# Editing a minibinder against trafficking protein particle complex subunit 2

The binder covered a mostly helical surface of trafficking protein particle complex subunit 2 from flowering plants (Mesangiospermae). Nonpolar side chains from a helix and a neighboring strand formed the middle of this patch, with charged and polar groups around them.

Target sequence: MASTACFMIVSRNDIPIYEAEVGTAPKKEDAAHQHQFILHAALDIVQDLAWTTSAMFLKSIDRFNDLVVSVYVTAASIHTRLMLLHDSRNDDGIKSFFQEVHELYIKILLNPLYLPGSRITSSHFDTKVRALARKYL

Starting minibinder, 92 residues: SLKARIRRLMYAAFSLMNEISDAIDEIRRGDSDEPVDDIKDRIRDLLREAKRVYRLHRAAVRQDPEPKLYSLDATIFRKDAIDRYERALRAL

The two are predicted to dock like this:
Amino acid sequence: MASTACFMIVSRNDIPIYEAEVGTAPKKEDAAHQHQFILHAALDIVQDLAWTTSAMFLKSIDRFNDLVVSVYVTAASIHTRLMLLHDSRNDDGIKSFFQEVHELYIKILLNPLYLPGSRITSSHFDTKVRALARKYL
Amino acid sequence: SLKARIRRLMYAAFSLMNEISDAIDEIRRGDSDEPVDDIKDRIRDLLREAKRVYRLHRAAVRQDPEPKLYSLDATIFRKDAIDRYERALRAL
Repeated sequence: MASTACFMIVSRNDIPIYEAEVGTAPKKEDAAHQHQFILHAALDIVQDLAWTTSAMFLKSIDRFNDLVVSVYVTAASIHTRLMLLHDSRNDDGIKSFFQEVHELYIKILLNPLYLPGSRITSSHFDTKVRALARKYL
Repeated sequence: SLKARIRRLMYAAFSLMNEISDAIDEIRRGDSDEPVDDIKDRIRDLLREAKRVYRLHRAAVRQDPEPKLYSLDATIFRKDAIDRYERALRAL
């Protein structure tokens, strides 16, 4: 499992609606802030890439030291970005993680009581995302 | 681009702060071959450089006509982090 894995789901308005730090390494004092900065700054890169590619999975859009930012961009009508900052060596696992989390996210969107763009507060969703991270990353 | 420059300046600042944190931990663990006074001098040099990068980053953010909240928050965080590390160094 990756030492660092910081996962974020970001609404079309660039607002985080879900966050999970799931890596195995002890956190340094400032790590949470650094991870947040790197992921938010990567949204500008995703915006620029949207003009050049139709691919949903973007394996490596930015790097900091041994950390990579990977992104999965949902359908244009939803325009939600699944973002992962990680040092995982399992390239196929990253894609599988995004695909399965995307399926979980779609199930939330199908709930008529969920307001799209609002925070995801389901503990069931959080438990499943963390299990998928352990499985694939 | 300006946002790419802002991002790279922040990554430089992160690397410097991580080096400072590691050097403080070296002193606290007591497991370094380097004399403590030499490690402290290294921390002082790193802090000087972190302050210089802070000024460059702040200037770049001021030039951005549409600054992002994460950039504005990072300015405050970096100043607070530098102050924390200066206090930690004085306590060593």

All structures and changes in binding described here came from computation, not measurement.

At the start, binder helix 1 laid Arg7, Met10, Tyr11 and Phe14 across target Phe37, Ile38, Ala41, Ile45 and Phe64. A binder loop reached target His40 and Asp44, while helix 3 extended to target Glu29 and Asp30. Each candidate was made from, and compared with, the best design so far, called the reference.

## N18Q and D22Y

Together, N18Q and D22Y were predicted to weaken binding greatly. Binder Asn18 had hydrogen-bonded to target Gln34, and binder Asp22 had formed a salt bridge with target Lys28. Lengthening the amide and removing the charge may have spoiled both, but the candidate could not be placed reliably on the target.

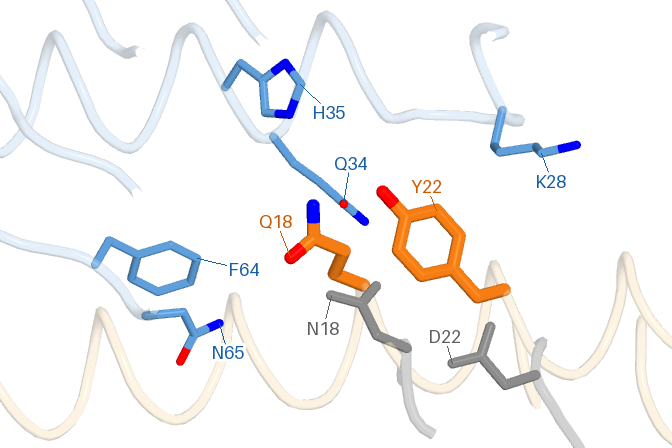
N18Q and D22Y, with old side chains in gray, new ones in orange, and target residues including Lys28 and Gln34 in blue. The close-ups each come from a single predicted structure, whose polar contacts are dashed; a bond that most other predictions lack is treated as absent in the text.

## F14S and D73S

Predicted affinity fell with F14S and D73S. Binder Phe14 had rested against target Gln34, Phe37 and Phe64; serine kept Phe64 and hydrogen-bonded to Gln34 but no longer reached Phe37. Binder position 73 only grazed the target before and after, so the missing ring seemed the likelier cause.

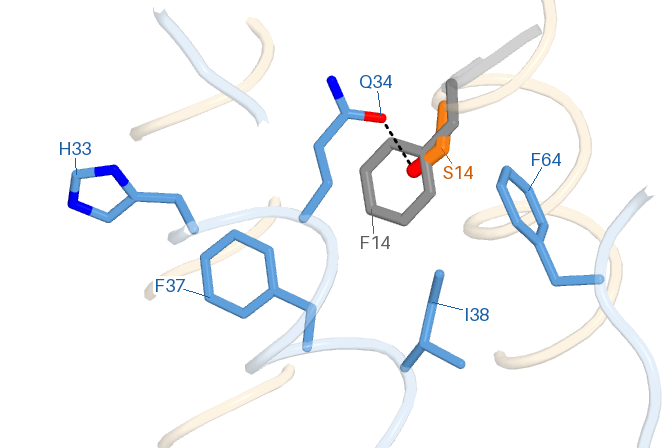
F14S beside target Gln34, Phe37 and Phe64.

## Y11D and S15H

The pair Y11D and S15H was predicted to be strongly deleterious. Binder Tyr11 had covered target Phe37, Ile38 and Phe64 and hydrogen-bonded to Asp62, whereas binder Ser15 had been marginal. No dependable complex emerged. An aspartate among nonpolar groups and beside another acid was plausibly unfavorable, though the histidine may have contributed.

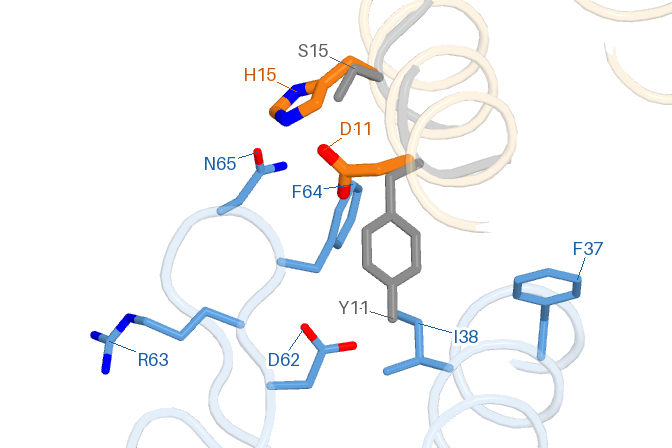
Y11D and S15H laid onto the reference pose, near target Phe37, Asp62, Phe64 and Asn65.

## R7H and D22R

With R7H and D22R, predicted affinity decreased sharply. Binder Arg7 had lain along target Ala41 and Ile45 and paired with Asp62; the shorter histidine merely brushed Ala41. Reversing the charge at binder position 22 also removed the bridge to target Lys28, and either loss could have mattered.

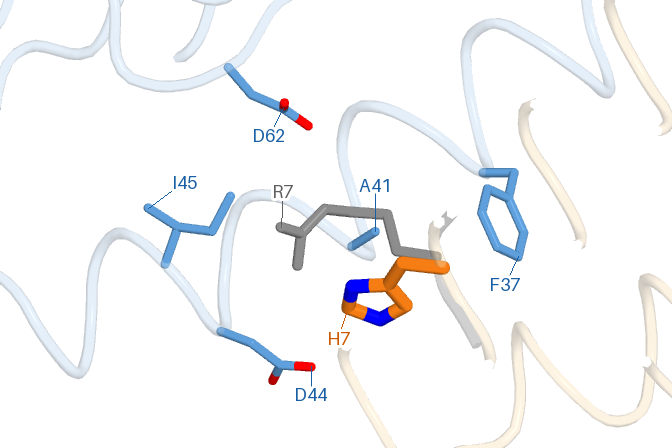
R7H with target Ala41, Ile45 and Asp62.

## F14I and R84M

Combining F14I with R84M was predicted to weaken binding substantially. Isoleucine still met target Gln34 and Phe64 but exchanged Phe37 for Ile38. Uncharged methionine lost the salt bridges from binder Arg84 to target Glu29 and Asp30, and binder Tyr85 lost its hydrogen bond to that aspartate. The effects of shape and charge could not be separated.

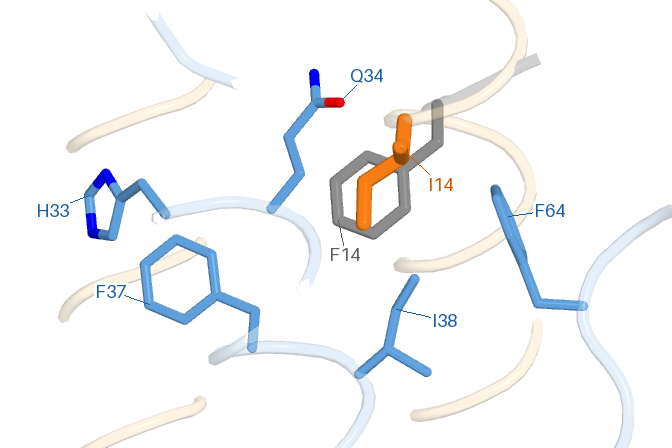
F14I among target Gln34, Phe37, Ile38 and Phe64.

## R7N and R84Q

Predicted affinity fell steeply with R7N and R84Q. Binder Asn7 retained only target Ala41, and binder Gln84 made no lasting contact. The binder shifted, and its Tyr70 and Tyr85 lost their hydrogen bonds to the target. Neutral amides apparently could not replace both arginines opposite target Asp62, Glu29 and Asp30.

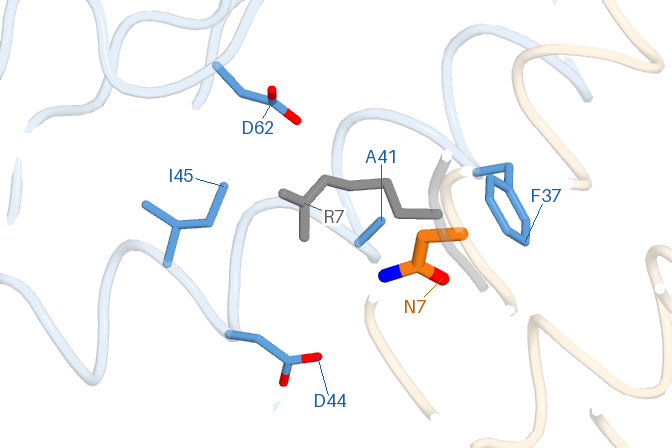
R7N near target Ala41, Ile45 and Asp62.

## K68N and R84L

The candidate carrying K68N and R84L was predicted to be deleterious. Binder Lys68 had formed a salt bridge with target Asp44, which asparagine scarcely reached, and leucine gave up target Glu29 and Asp30. New packing elsewhere, including binder Phe77 against target Phe37, apparently did not make up for the lost charge pairs.

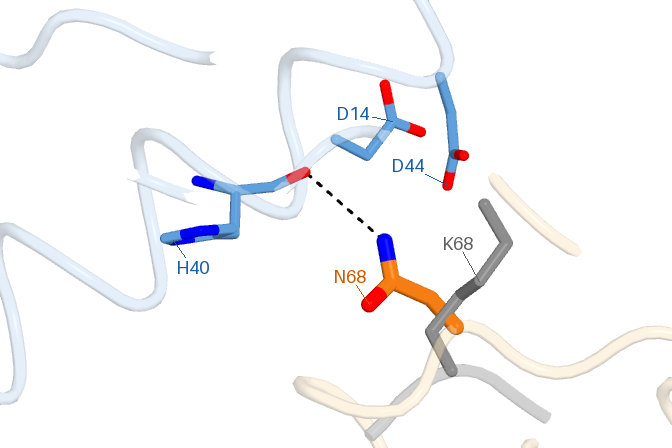
K68N with target Asp14, His40 and Asp44.

## A23L and I76P

Together, A23L and I76P were predicted to strengthen binding. Neither binder position held a steady contact with the target before or after, so the contacts did not explain the gain. Leucine might have altered internal packing, or proline might have stiffened the beginning of helix 3. Both edits were carried into the new reference.

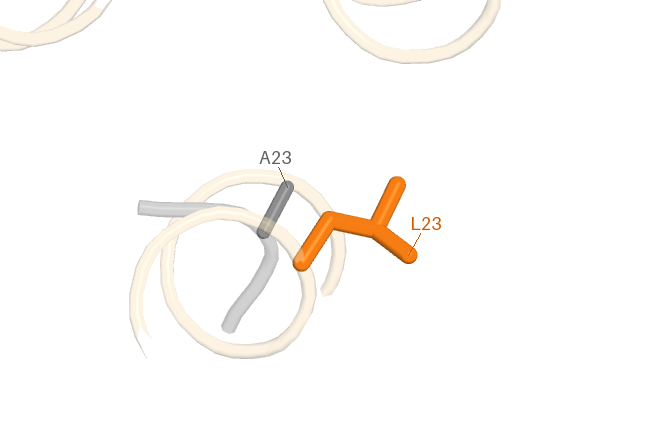
A23L, with no target residue near enough to draw.

## R7L and Y11F

A large fall in predicted affinity followed R7L and Y11F. Both edits preserved nonpolar bulk but removed the groups that had engaged target Asp62, the arginine's charge and the tyrosine's hydroxyl. This suggested that hydrophobicity alone was insufficient there, although the candidate's placement was too uncertain to inspect.

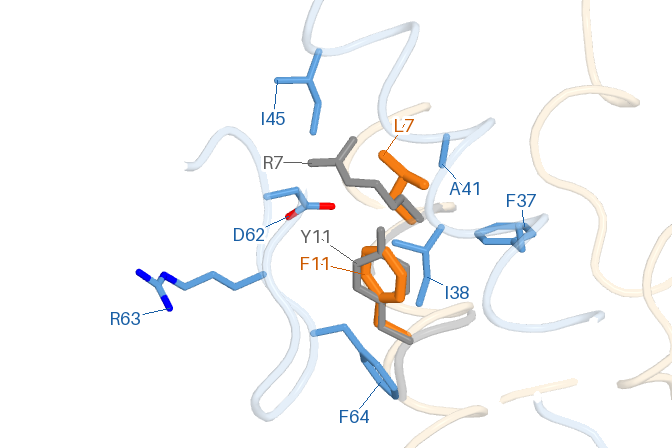
R7L and Y11F laid onto the reference pose, near target Ala41, Ile45, Asp62 and Phe64.

## S1G and E66R

The edits S1G and E66R were predicted to be highly deleterious. Binder position 1 stayed out of contact. Binder Arg66, unlike the glutamate before it, paired with target Asp44, and binder Lys3 paired with target Asp48. However, binder Tyr70 lost its packing against target Phe37, His40 and Ala41, so a disturbed loop may have outweighed the new bridges.

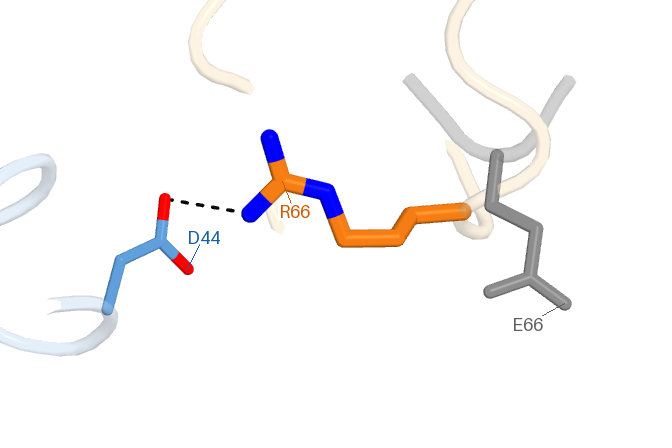
E66R beside target Asp44.

## I6K and R78I

Predicted affinity rose with I6K and R78I. Neither position engaged the target before or after, suggesting an indirect effect. Binder Met10 and Phe14 gained packing against target Ile38, and binder Lys3 against target Asp44. Meanwhile, binder Tyr11 and Tyr70 left target Phe37, and Tyr70 also left target Ala41. This candidate became the reference, keeping A23L and I76P.

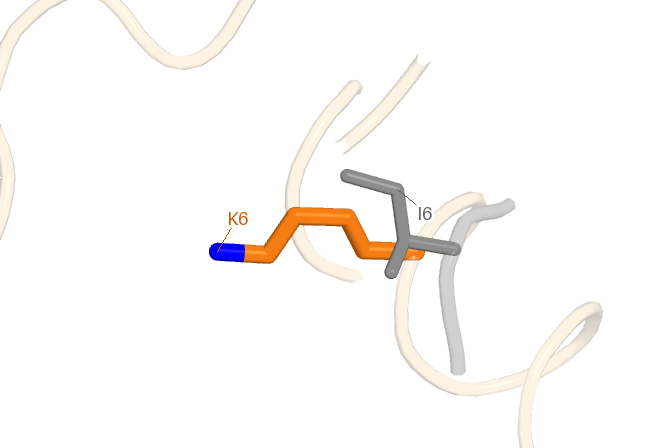
I6K, with no target residue within drawing distance.

## R8Y and Y70E

Introducing R8Y and Y70E was predicted to weaken binding. In the new reference, binder Arg8 paired with target Asp62, and binder Tyr70 lay against target Ile15, Pro16 and His40. Neither replacement held on to the target. Tyrosine lacked the charge for the first site, and glutamate probably suited the largely nonpolar second site poorly.

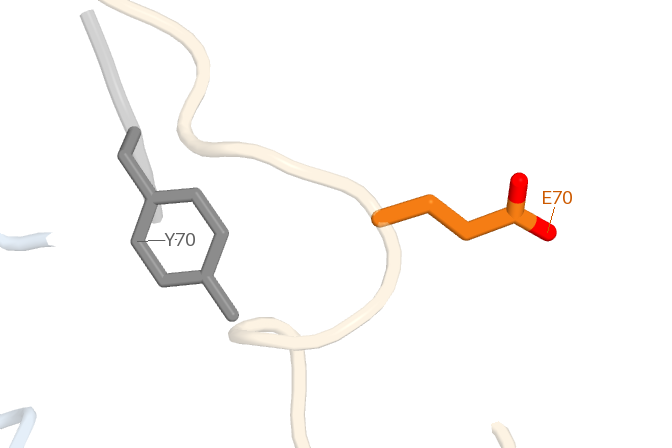
Y70E, with the old binder laid onto the new pose and no target residue near enough to draw.

## L72M and F77V

Predicted affinity decreased with L72M and F77V. Binder Leu72 had touched target Phe37 and His40, whereas methionine met Ala41. The ring of binder Phe77 had spanned target Asp30, His33, Gln34 and Phe37, but valine reached only Phe37. Reduced coverage of the target helix was a likely cost.

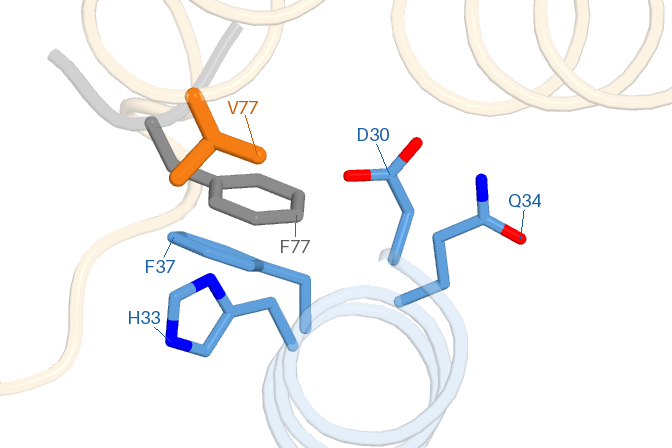
F77V opposite target Asp30, His33, Gln34 and Phe37.

## R7V and F14N

The combination of R7V and F14N was predicted to weaken binding severely. Valine could not reproduce the salt bridge from binder Arg7 to target Asp62, and asparagine put a small polar group where binder Phe14 had met target Phe37, Ile38 and Phe64. Without a trustworthy pose, both explanations remained inferences.

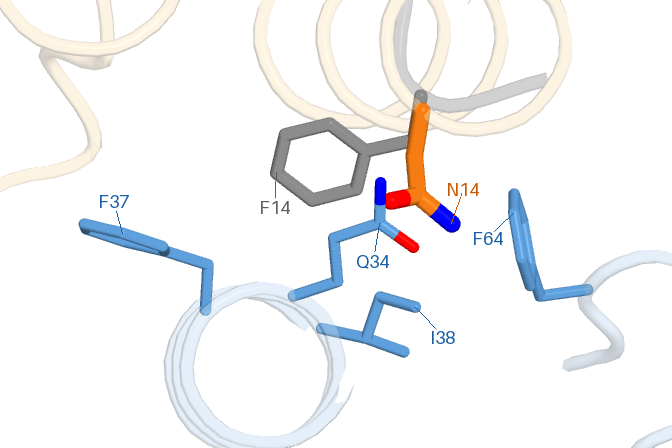
F14N laid onto the reference pose, among target Gln34, Phe37, Ile38 and Phe64.

## K3Y and K68R

Taken together, K3Y and K68R were predicted to be deleterious. Binder Tyr3 leaned on target Asp44 as lysine had. Binder Arg68 kept the bridge to target Asp44 and added a hydrogen bond to Gln47, but lost Asp14. Binder Arg8 and Met10 also let go of target Asp62 and Ile38, respectively, so scattered losses may have outweighed the gains.

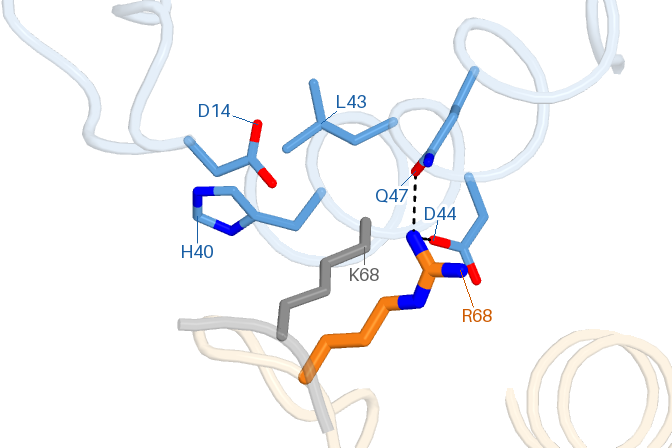
K68R with target Asp14, Asp44 and Gln47.

## Y70I and R84I

With Y70I and R84I, predicted affinity fell. Neither isoleucine made lasting contact, which removed the tyrosine's packing against target Ile15, Pro16 and His40 and the arginine's bridges to target Glu29 and Asp30. A short, branched side chain presumably lacked the reach for one site and the charge for the other.

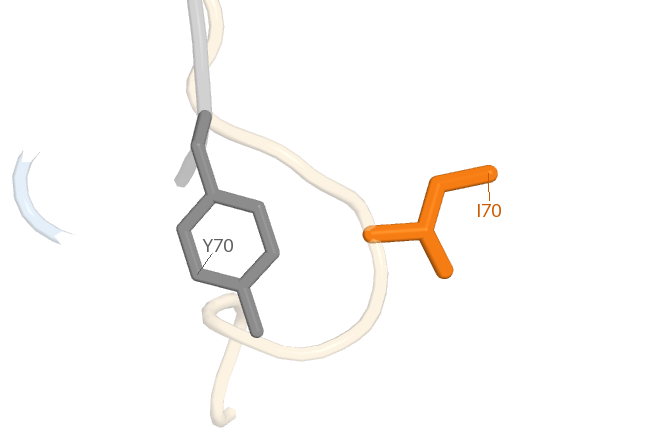
Y70I, with the old binder overlaid on the new pose and no target residue close enough to show.

## K3R and M10D

The pair K3R and M10D was predicted to weaken binding. Binder Arg3 added a salt bridge to target Asp44, while binder Arg8 lost its bridge to target Asp62. Binder Met10 had nestled against target Phe37 and Ile38, and aspartate engaged neither. Placing a charge opposite this nonpolar patch was the more probable liability.

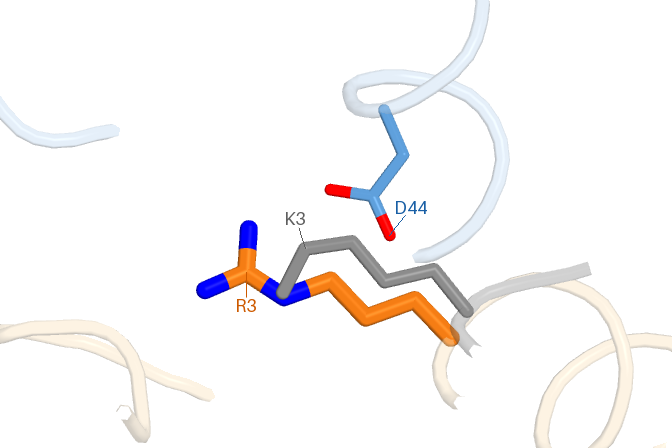
K3R beside target Asp44.

## F77W and A81L

Predicted affinity decreased after F77W and A81L. Tryptophan touched the same target residues as phenylalanine, and binder position 81 still only skimmed target Asp30. However, binder Met17 lost its packing against that aspartate, and binder Tyr85 its hydrogen bond to it. The added bulk may have displaced these neighbors.

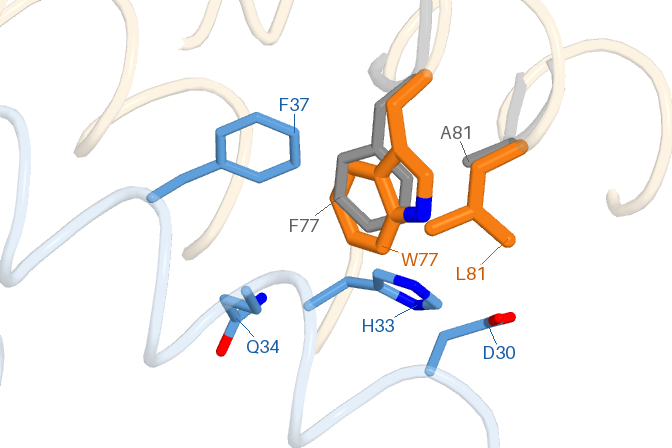
F77W and A81L facing target Asp30, His33, Gln34 and Phe37.

## K3R and R7M

Pairing K3R with R7M was predicted to be strongly deleterious. Binder Arg3 again bridged to target Asp44, but binder Met7 kept only target Ala41, losing Ile45 and Asp62. Binder Arg8 also lost that aspartate. Since K3R had accompanied a smaller decline with M10D, replacing Arg7 appeared costlier than replacing Met10 in this setting.

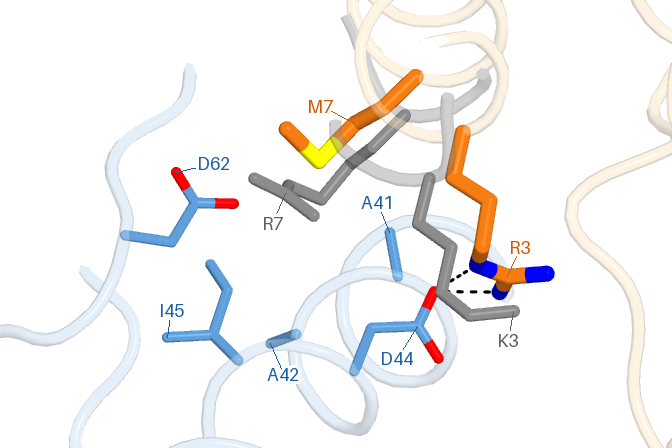
R7M and K3R near target Ala41, Asp44, Ile45 and Asp62.

## The final design and what the target favors

The best design carried I6K, A23L, I76P and R78I, and its predicted affinity was far higher than that of the start.

Final sequence: SLKARKRRLMYAAFSLMNEISDLIDEIRRGDSDEPVDDIKDRIRDLLREAKRVYRLHRAAVRQDPEPKLYSLDATPFIKDAIDRYERALRAL

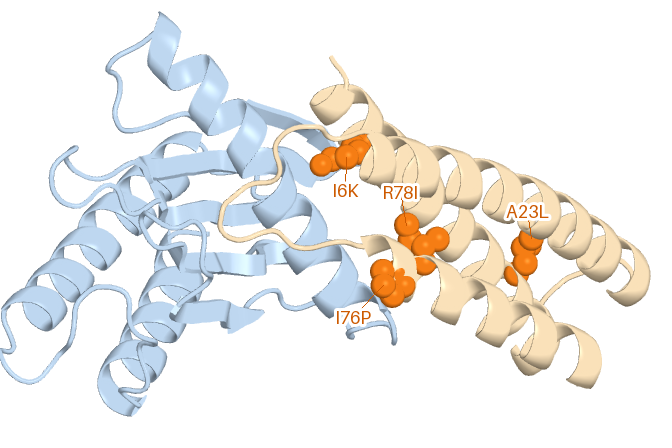
The whole final complex, with the target pale blue, the binder pale orange, and side chains that differ from the start as orange spheres.

All the retained edits lay outside the direct contacts. They arrived in pairs, so none could be credited alone, and the preferences below were likewise inferred from paired edits.

At the center, the predictions favored nonpolar and aromatic side chains on binder helix 1: Met10, Tyr11 and Phe14 over target Phe37, Ile38 and Phe64, with the tyrosine hydroxyl bonded to target Asp62. Binder Arg7 supplied both a long stem for target Ala41 and Ile45 and a charge for Asp62. Every candidate that replaced it showed a large predicted loss. Aromatic rings were also favored at binder Tyr70, against target Ile15, Pro16 and His40, and at binder Phe77, along the target helix.

Around the rim, the predictions favored complementary charges: binder Arg84 for target Glu29 and Asp30, binder Lys68 for target Asp14 and Asp44, binder Arg8 for target Asp62, and binder Asp22 for target Lys28. They disfavored placing acids against the nonpolar center, shrinking the aromatic groups, neutralizing the arginines, crowding target Asp30, and adding salt bridges at the expense of existing packing. The designs predicted to bind best kept the contacting side chains and varied the positions around them.